Mutating a minibinder against a CENP-V/GFA domain

A lone histidine, set on a helix amid strands and loops, marks this site on a CENP-V/GFA domain-containing protein from Rhodobacterales. All structures and binding effects here come from computer modelling, not from measurement.

Target: MTTGHKGHCLCRAVRYDTGGEPLWVTVCYCRFCQRATGSDRMIEPIFDRAHFAFDGQEPSVYTLPSEGSGKDIHVHFCATCGTKLALTFERWPDRIGIYVGTLEVPTAIAATPENSKHIFVSEARPGTILPPGVRTYTRHAAENDGTPLDPVIHDAPTVV

Starting binder: NQAMLDQLNAIEAQLNGEPDPEVIQGLFDFLEREAKKKLSPDQQEQFLKILFWLRDFNAKLKAQGDTPEDREYKEQLINAMKADVRNAKAVLAQ

Predicted starting complex, target first:
């Protein structure tokens, strides 16, 4: 049994090892995450950056400011094939989030009620089904100072 | 491997309650010595790597204060450490 999770881009030139289990799984429905993934949400396992390592070709980086905090977000991608692999953050320099679809074993990390928060559900595409039992938030899960906001937890699958 | 399992269970009990990082830290040296002594080369490599991450997360847990952001990070560290304990137990069961 491995103790970390491996992943790679489409062409396998950029690879990584997470070096352990995720600290948390963010499921984000915001417009940035939709555009960044080309999908309806981003499932983003978040890891301690000190344990995480890229291997093979170094990823290229695209930097943009967060609409919320204005702090930089860094998108790490393979310049050869275009695959986006990870996000790093000026706001949280000790953390790295991966694009879950780049995992070698696609089912190795699940967003569970215990390990996840579903954020920006107000921006979800019409017809999106929110799972029961998970913490959902209209926008952010906490205020800018870190004070937690109260989630909405549905007892049945809920169409937004 | 029962003695190692007992110590992993003690760490898990801490994590499920109000963890004391000093108590948890005190259990790592025993686990490391027993792993080097009793485990096969493949198990040893896996187990010591997990133990390295547990030590690092526990040190980070110890360093946190009491701001709302610190409390959220403590929750994240505890969740990751629980997963590490489960994985360590799985290595022992191989």
């Amino acid at each position: 049994m491995t103790t970390g999770h491996k992943g790679h881009c489409l062409c396998r030139a950029v690879r990584y090892d997470t070096g352990g289990e995720p600290l948390w799984v963010t499921v984000c429905y915001c417009r940035f995450c939709q555009r960044a993934t080309g999908s309806d949400r981003m499932i983003e396992p978040i890891f301690d950056r000190a344990h995480f390592a890229f291997d093979g070709q170094e990823p290229s980086v695209y930097t943009l400011p967060s609409e919320g905090s204005g702090k930089d977000i860094h998108v790490h991608f393979c310049a050869t094939c275009g695959t986006k692999l990870a996000l790093t953050f000026e706001r949280w320099p000790d953390r790295i989030g991966i694009y879950v679809g780049t995992l070698e074993v696609p089912t190795a990390i699940a967003a569970t009620p215990e390990n996840s928060k579903h954020i920006f559900v107000s921006e979800a595409r019409p017809g999106t089904i929110l799972p029961p039992g998970v913490r959902t938030y209209t926008r952010h899960a906490a205020e800018n100072d870190g004070t937690p906001l109260d989630p909405v937890i549905h007892d049945a699958p809920t169409v937004v | 491997n029962q003695a190692m399992l007992d110590q992993l269970n003690a760490i898990e009990a801490q994590l499920n309650g109000e963890p004391d990082p000093e108590v948890i830290q005190g259990l790592f040296d025993f686990l490391e010595r027993e792993a080097k002594k009793k485990l096969s080369p493949d198990q040893q490599e896996q187990f010591l790597k997990i133990l390295f991450w547990l030590r690092d997360f526990n040190a980070k847990l110890k360093a946190q204060g009491d701001t709302p952001e610190d409390r959220e990070y403590k929750e994240q560290l505890i969740n990751a450490m629980k997963a590490d304990v489960r994985n360590a137990k799985a290595v022992l069961a191989q």

The 94-residue binder lays helix 3 against target Gly19, Asp48 and His51, and helix 4 along target Glu21, Leu23 and Trp24. Each variant mutates the reference, meaning the best binder design so far.

What does p.Asp56Arg/p.Asn87Gln do?

Result: The predicted effect is negative. In the reference, binder Asp56 hydrogen-bonds to target His51, and binder Asn87 to target Glu21. The variant cannot be placed reliably. Longer side chains may spoil either bond, but their effects are not separated.

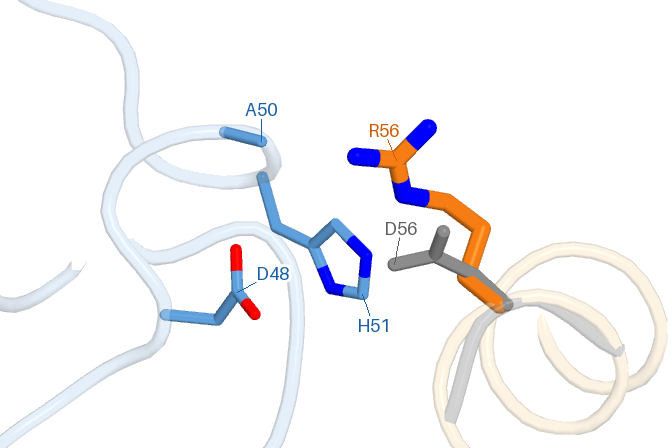
p.Asp56Arg overlaid on the reference pose, with the old side chain gray, the new one orange, and target Asp48, Ala50 and His51 blue. Each close-up shows one of several predicted models, with close polar atoms joined by dashes; the discussion ignores those that don't recur across predictions.

How does p.Lys49His/p.Asn79Trp fare?

Result: It is predicted to bind worse. Binder Lys49 only grazes target Thr3, as binder Asn79 does target Leu23, Trp24 and Glu114. With rings at both positions, no dependable binding mode emerges, and those faint contacts do not explain why.

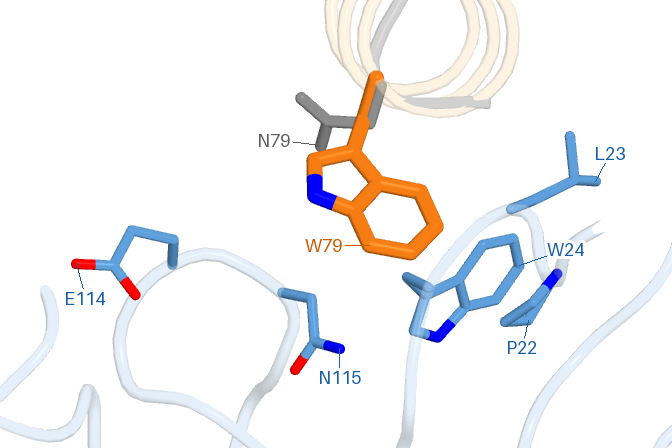
p.Asn79Trp beside target Pro22, Leu23, Trp24, Glu114 and Asn115.

What follows from p.Asp56Gly?

Result: It is computed to be unfavorable. Glycine removes a negative charge near target Asp48, but also the side chain that bonds to and rests against target His51, and the placement becomes uncertain. That contact, or the helix stability glycine costs, probably outweighs the repulsion.

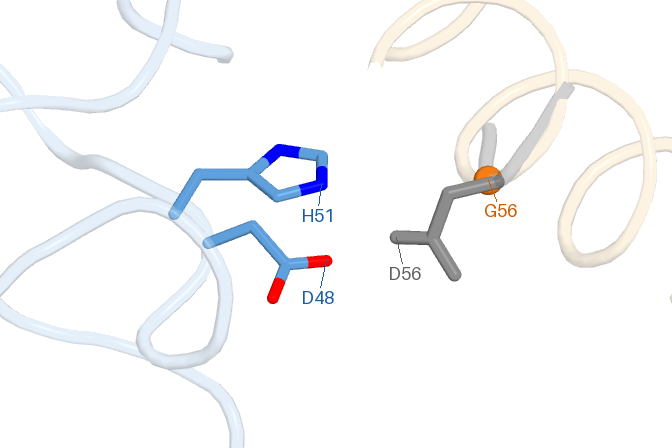
p.Asp56Gly with target Asp48 and His51.

What is the effect of p.Lys49Tyr/p.Gln76Met?

Result: Predicted binding is essentially unchanged, so the reference stays. Binder Tyr49 meets target Thr2 and bonds to the Gly19 backbone, while binder Met76 keeps target Leu23 and Trp24 and adds Ile46 and Arg95. Binder Asn79 gains a bond to the target's Leu23 backbone, and binder Trp53 leaves target Thr3. Extra contacts need not add up to an advantage.

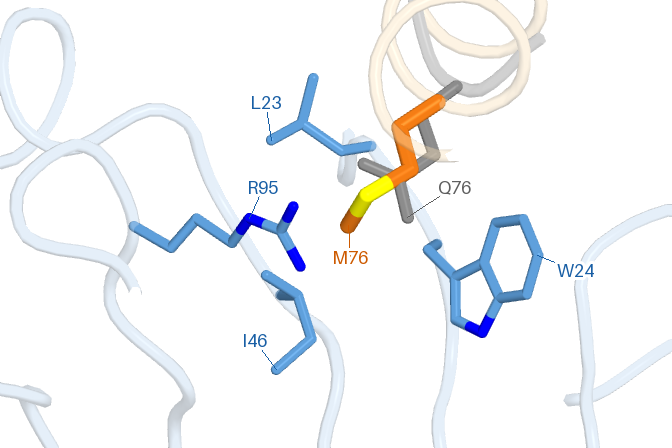
p.Gln76Met among target Leu23, Trp24, Ile46 and Arg95.

How does p.Asn87Tyr compare?

Result: It is predicted to weaken binding. The small amide on helix 4 that bonds to target Glu21 becomes a bulky phenol, and the complex is no longer well defined. Asparagine's short reach may suit this spot.

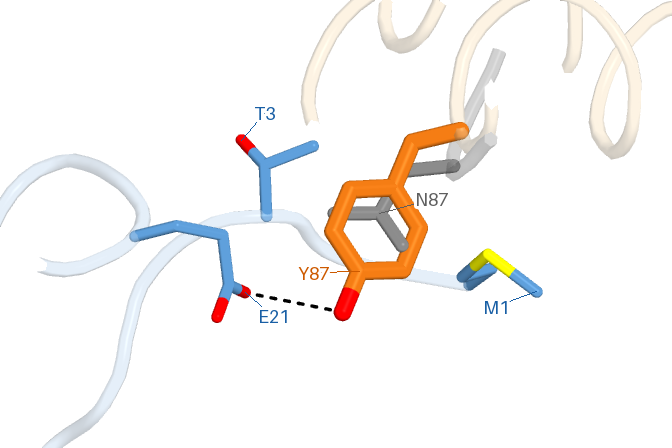
p.Asn87Tyr near target Met1, Thr3 and Glu21.

What happens with p.Phe57Arg?

Result: The predicted effect is negative. Binder Phe57 lies against target Asp48 and His51. Arginine could in principle pair with the aspartate, yet no convincing arrangement appears, suggesting that a nonpolar ring serves better here.

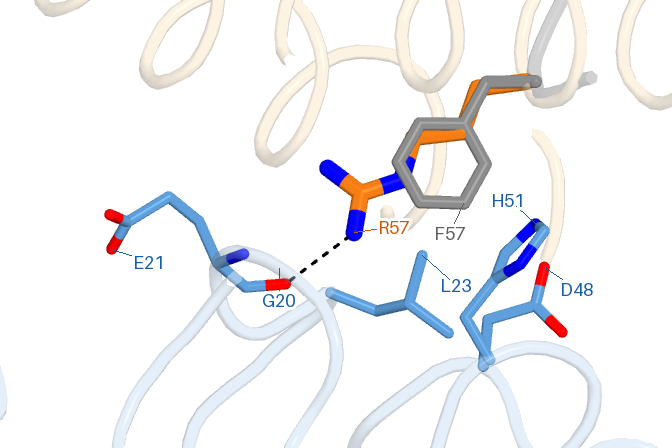
p.Phe57Arg with target Gly20, Glu21, Leu23, Asp48 and His51.

What does p.Trp53Tyr do?

Result: It is predicted to bind better and becomes the reference. Like tryptophan, binder Tyr53 covers target Gly19, Gly20 and His51 and bonds to the Gly19 backbone, though it gives up target Thr3. The smaller ring may sit more comfortably on this loop, where glycines leave the backbone accessible.

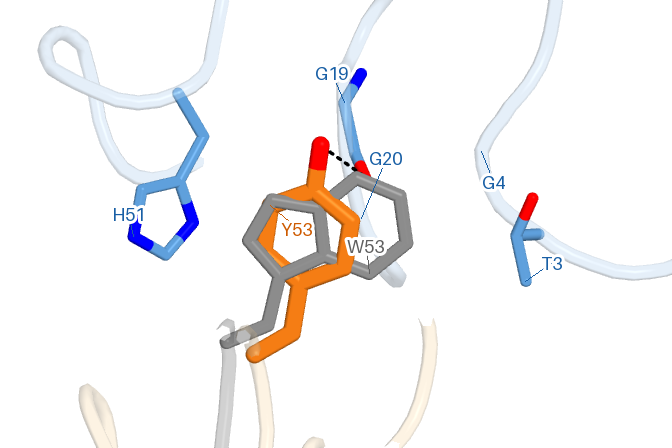
p.Trp53Tyr beside target Thr3, Gly4, Gly19, Gly20 and His51.

How does p.Phe52His/p.Asp84Glu fare?

Result: The pair is computed to be favorable and is carried forward. Binder Asp84 hardly reaches target Glu21, whereas the longer Glu84 lies against it and bonds to its backbone, despite their like charges. Binder Pro68 also gains target Pro148. Binder position 52 has no lasting target contact either way, so Glu84 is the likelier cause, though it is not tested alone.

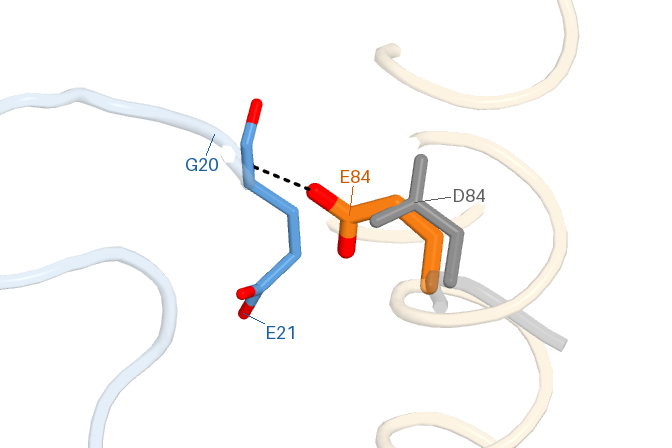
p.Asp84Glu with target Gly20 and Glu21.

What comes of p.Ile50Arg/p.Glu69Thr?

Result: The predicted effect is strongly positive, and this variant is the new reference. Binder Arg50 trades isoleucine's contact with target Thr3 for a hydrogen bond to the Gly19 backbone, which binder Tyr53 relinquishes. Binder Thr69 bonds to the backbone of target Gly146, which glutamate only brushed. Binder Phe57 and Tyr73 now reach target Leu23, Tyr73 leaving target Arg95, and binder Glu72 meets target Pro148. The new bonds may seat both helices better, but neither mutation can claim sole credit.

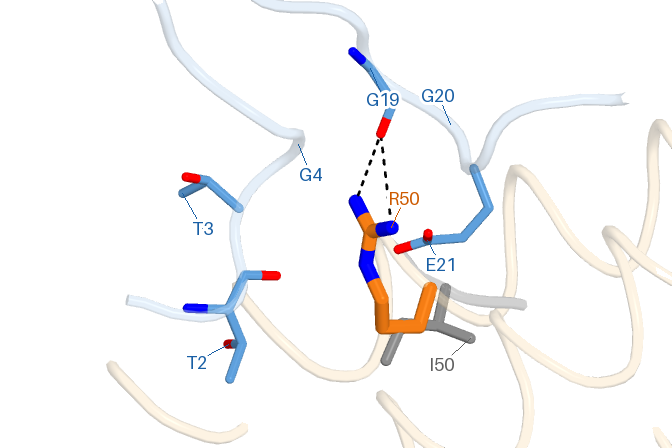
p.Ile50Arg among target Thr2, Thr3, Gly4, Gly19, Gly20 and Glu21.

What is the effect of p.Asp56Arg/p.Thr69Glu?

Result: The variant is predicted to bind far worse. It replaces the side chains that bond to target His51 and Gly146, and has no trustworthy placement. Either loss could be responsible.

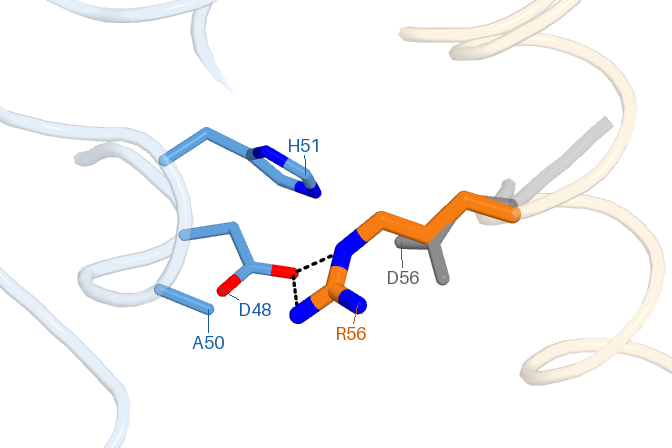
p.Asp56Arg near target Asp48, Ala50 and His51.

How does p.Arg50Lys/p.Ala83Glu compare?

Result: It is computed to be highly unfavorable, and its position on the target is unresolved. Lysine keeps the charge of binder Arg50 but may miss its bond to target Gly19, while binder Glu83 puts an acid where alanine touched target Glu21. Both explanations are plausible.

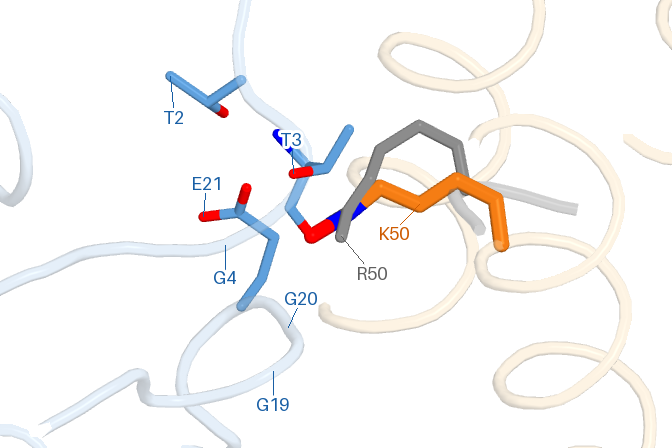
p.Arg50Lys with target Thr2, Thr3, Gly4, Gly19, Gly20 and Glu21.

What does p.Gln76Met do on its own?

Result: It is predicted to weaken binding greatly. Binder Gln76 rests on target Leu23 and Trp24; with methionine the binder sits differently, and the residue meets target Trp24, Asn115, Lys117 and Arg135. The same mutation was neutral alongside p.Lys49Tyr in the starting design, so its effect seems to depend on the surrounding sequence.

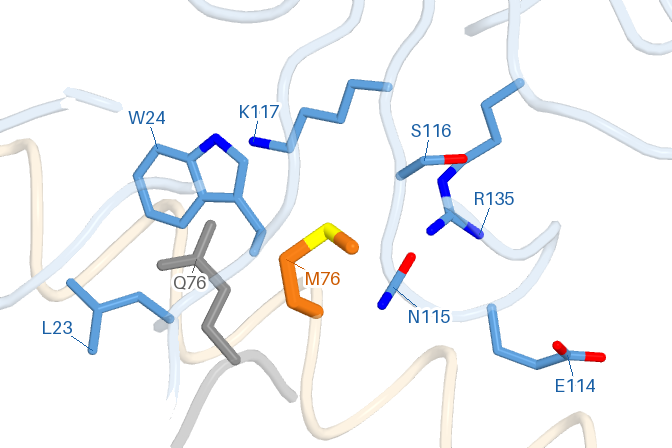
p.Gln76Met among target Leu23, Trp24, Asn115, Lys117 and Arg135.

What follows from p.Ala80Lys?

Result: The predicted effect is strongly negative. Binder Ala80 faces target Leu23 from helix 4, and the lysine variant finds no clear fit. A long, charged side chain probably cannot occupy this snug, nonpolar spot.

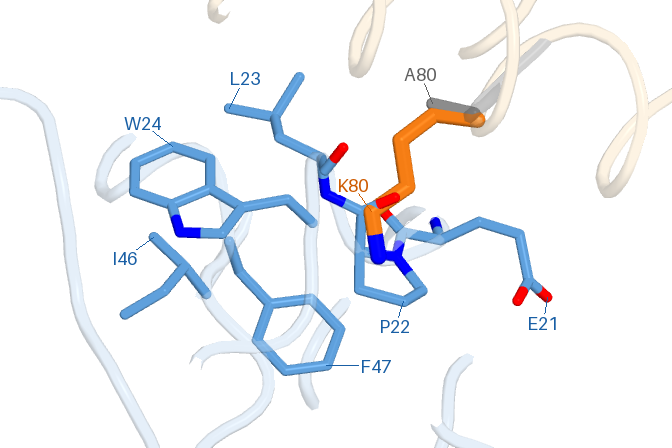
p.Ala80Lys overlaid on the reference pose, with target Glu21, Pro22, Leu23, Trp24, Ile46 and Phe47.

How does p.Tyr53Phe/p.Phe57Met fare?

Result: It is predicted to bind much worse. Lacking the hydroxyl, binder Phe53 keeps target Gly20 and His51 but loses Gly19. Binder Met57 touches target Asp48 instead of Leu23 and His51, and binder Arg50 loses its backbone bond. Helix 3 appears less well seated, through either mutation or both.

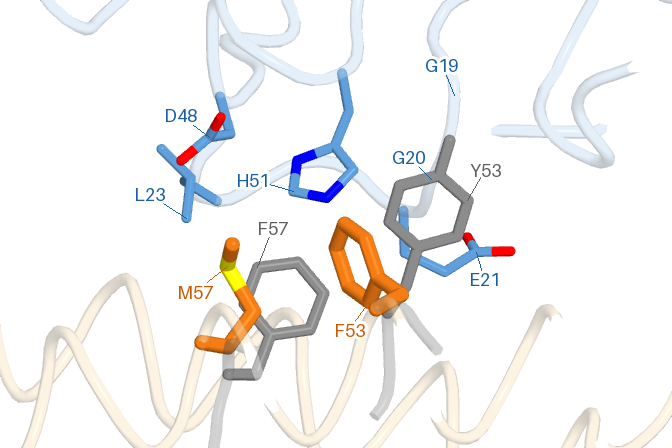
p.Tyr53Phe/p.Phe57Met with target Gly19, Gly20, Glu21, Leu23, Asp48 and His51.

What happens with p.Ala83His?

Result: The mutation is computed to be very unfavorable. Binder His83 touches target Glu21 as alanine does, but binder Glu72 loses target Pro148, and binder Asn79 loses a bond to the backbone of target Glu114. The added bulk may nudge helix 4 away from these more distant partners.

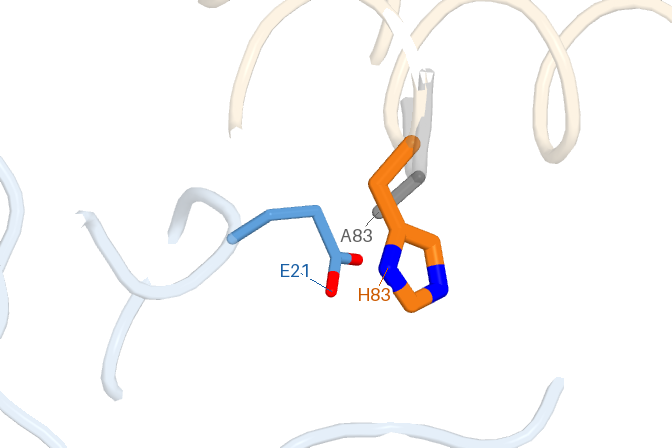
p.Ala83His beside target Glu21.

What comes of p.Phe57His/p.Glu84Lys?

Result: A large negative effect is predicted, with no reliable model of the complex. Histidine puts a more polar ring by target Leu23 and His51, and lysine replaces the glutamate bonded to the backbone of target Glu21. Offering Glu21 an opposite charge does not rescue this pair.

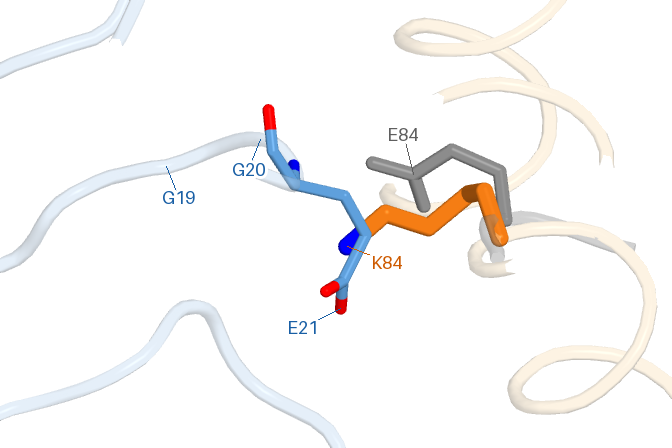
p.Glu84Lys overlaid on the reference pose, with target Gly19, Gly20 and Glu21.

What does p.Arg50Ile/p.Phe57Tyr do?

Result: It is predicted to weaken binding sharply. Binder Ile50 returns to target Thr3, and the bond to target Gly19 passes back to binder Tyr53. Binder Tyr57 bonds to the backbone of target Glu21, but both it and binder Tyr73 are off target Leu23, and contacts from helix 4 to target Glu114 and Pro148 lapse. The earlier rearrangement seems largely undone, and the new bond does not compensate.

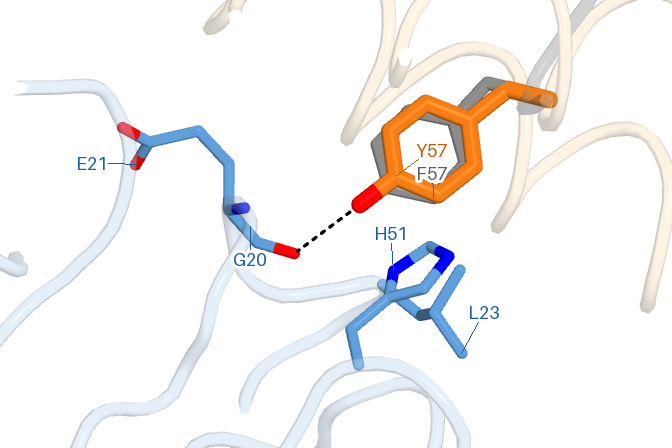
p.Phe57Tyr with target Gly20, Glu21, Leu23 and His51.

The best design overall carries p.Ile50Arg/p.Phe52His/p.Trp53Tyr/p.Glu69Thr/p.Asp84Glu. Its interface is modelled with confidence, and it is predicted to bind far better than the start.

Final binder: NQAMLDQLNAIEAQLNGEPDPEVIQGLFDFLEREAKKKLSPDQQEQFLKRLHYLRDFNAKLKAQGDTPTDREYKEQLINAMKAEVRNAKAVLAQ

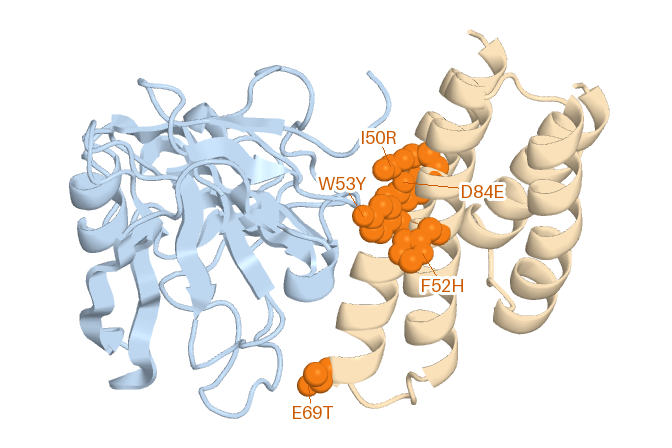
The whole final complex, with the target pale blue, the binder pale orange, and side chains that differ from the start as orange spheres.

Against this target, the predictions favor polar side chains that reach loop backbone: binder Arg50 to target Gly19, Thr69 to target Gly146, and Glu84 to target Glu21, although each arrived with a second mutation. They favor tyrosine at binder position 53, over the target's glycine loop, and phenylalanine at 57, against target His51 and Leu23. Binder Tyr73 and Gln76 also cover that leucine. Short hydrogen-bonding side chains suit binder positions 56 (aspartate) and 87 (asparagine). Binder Lys60, Glu72 and Glu75 form salt bridges with target Asp48, Lys117 and Arg135, whose worth is untested.

The predictions argue against anything bulky in place of binder Ala80 or Ala83, against methionine at 76 in this design, and against replacing binder Asp56 or Glu84 merely because a like charge lies nearby.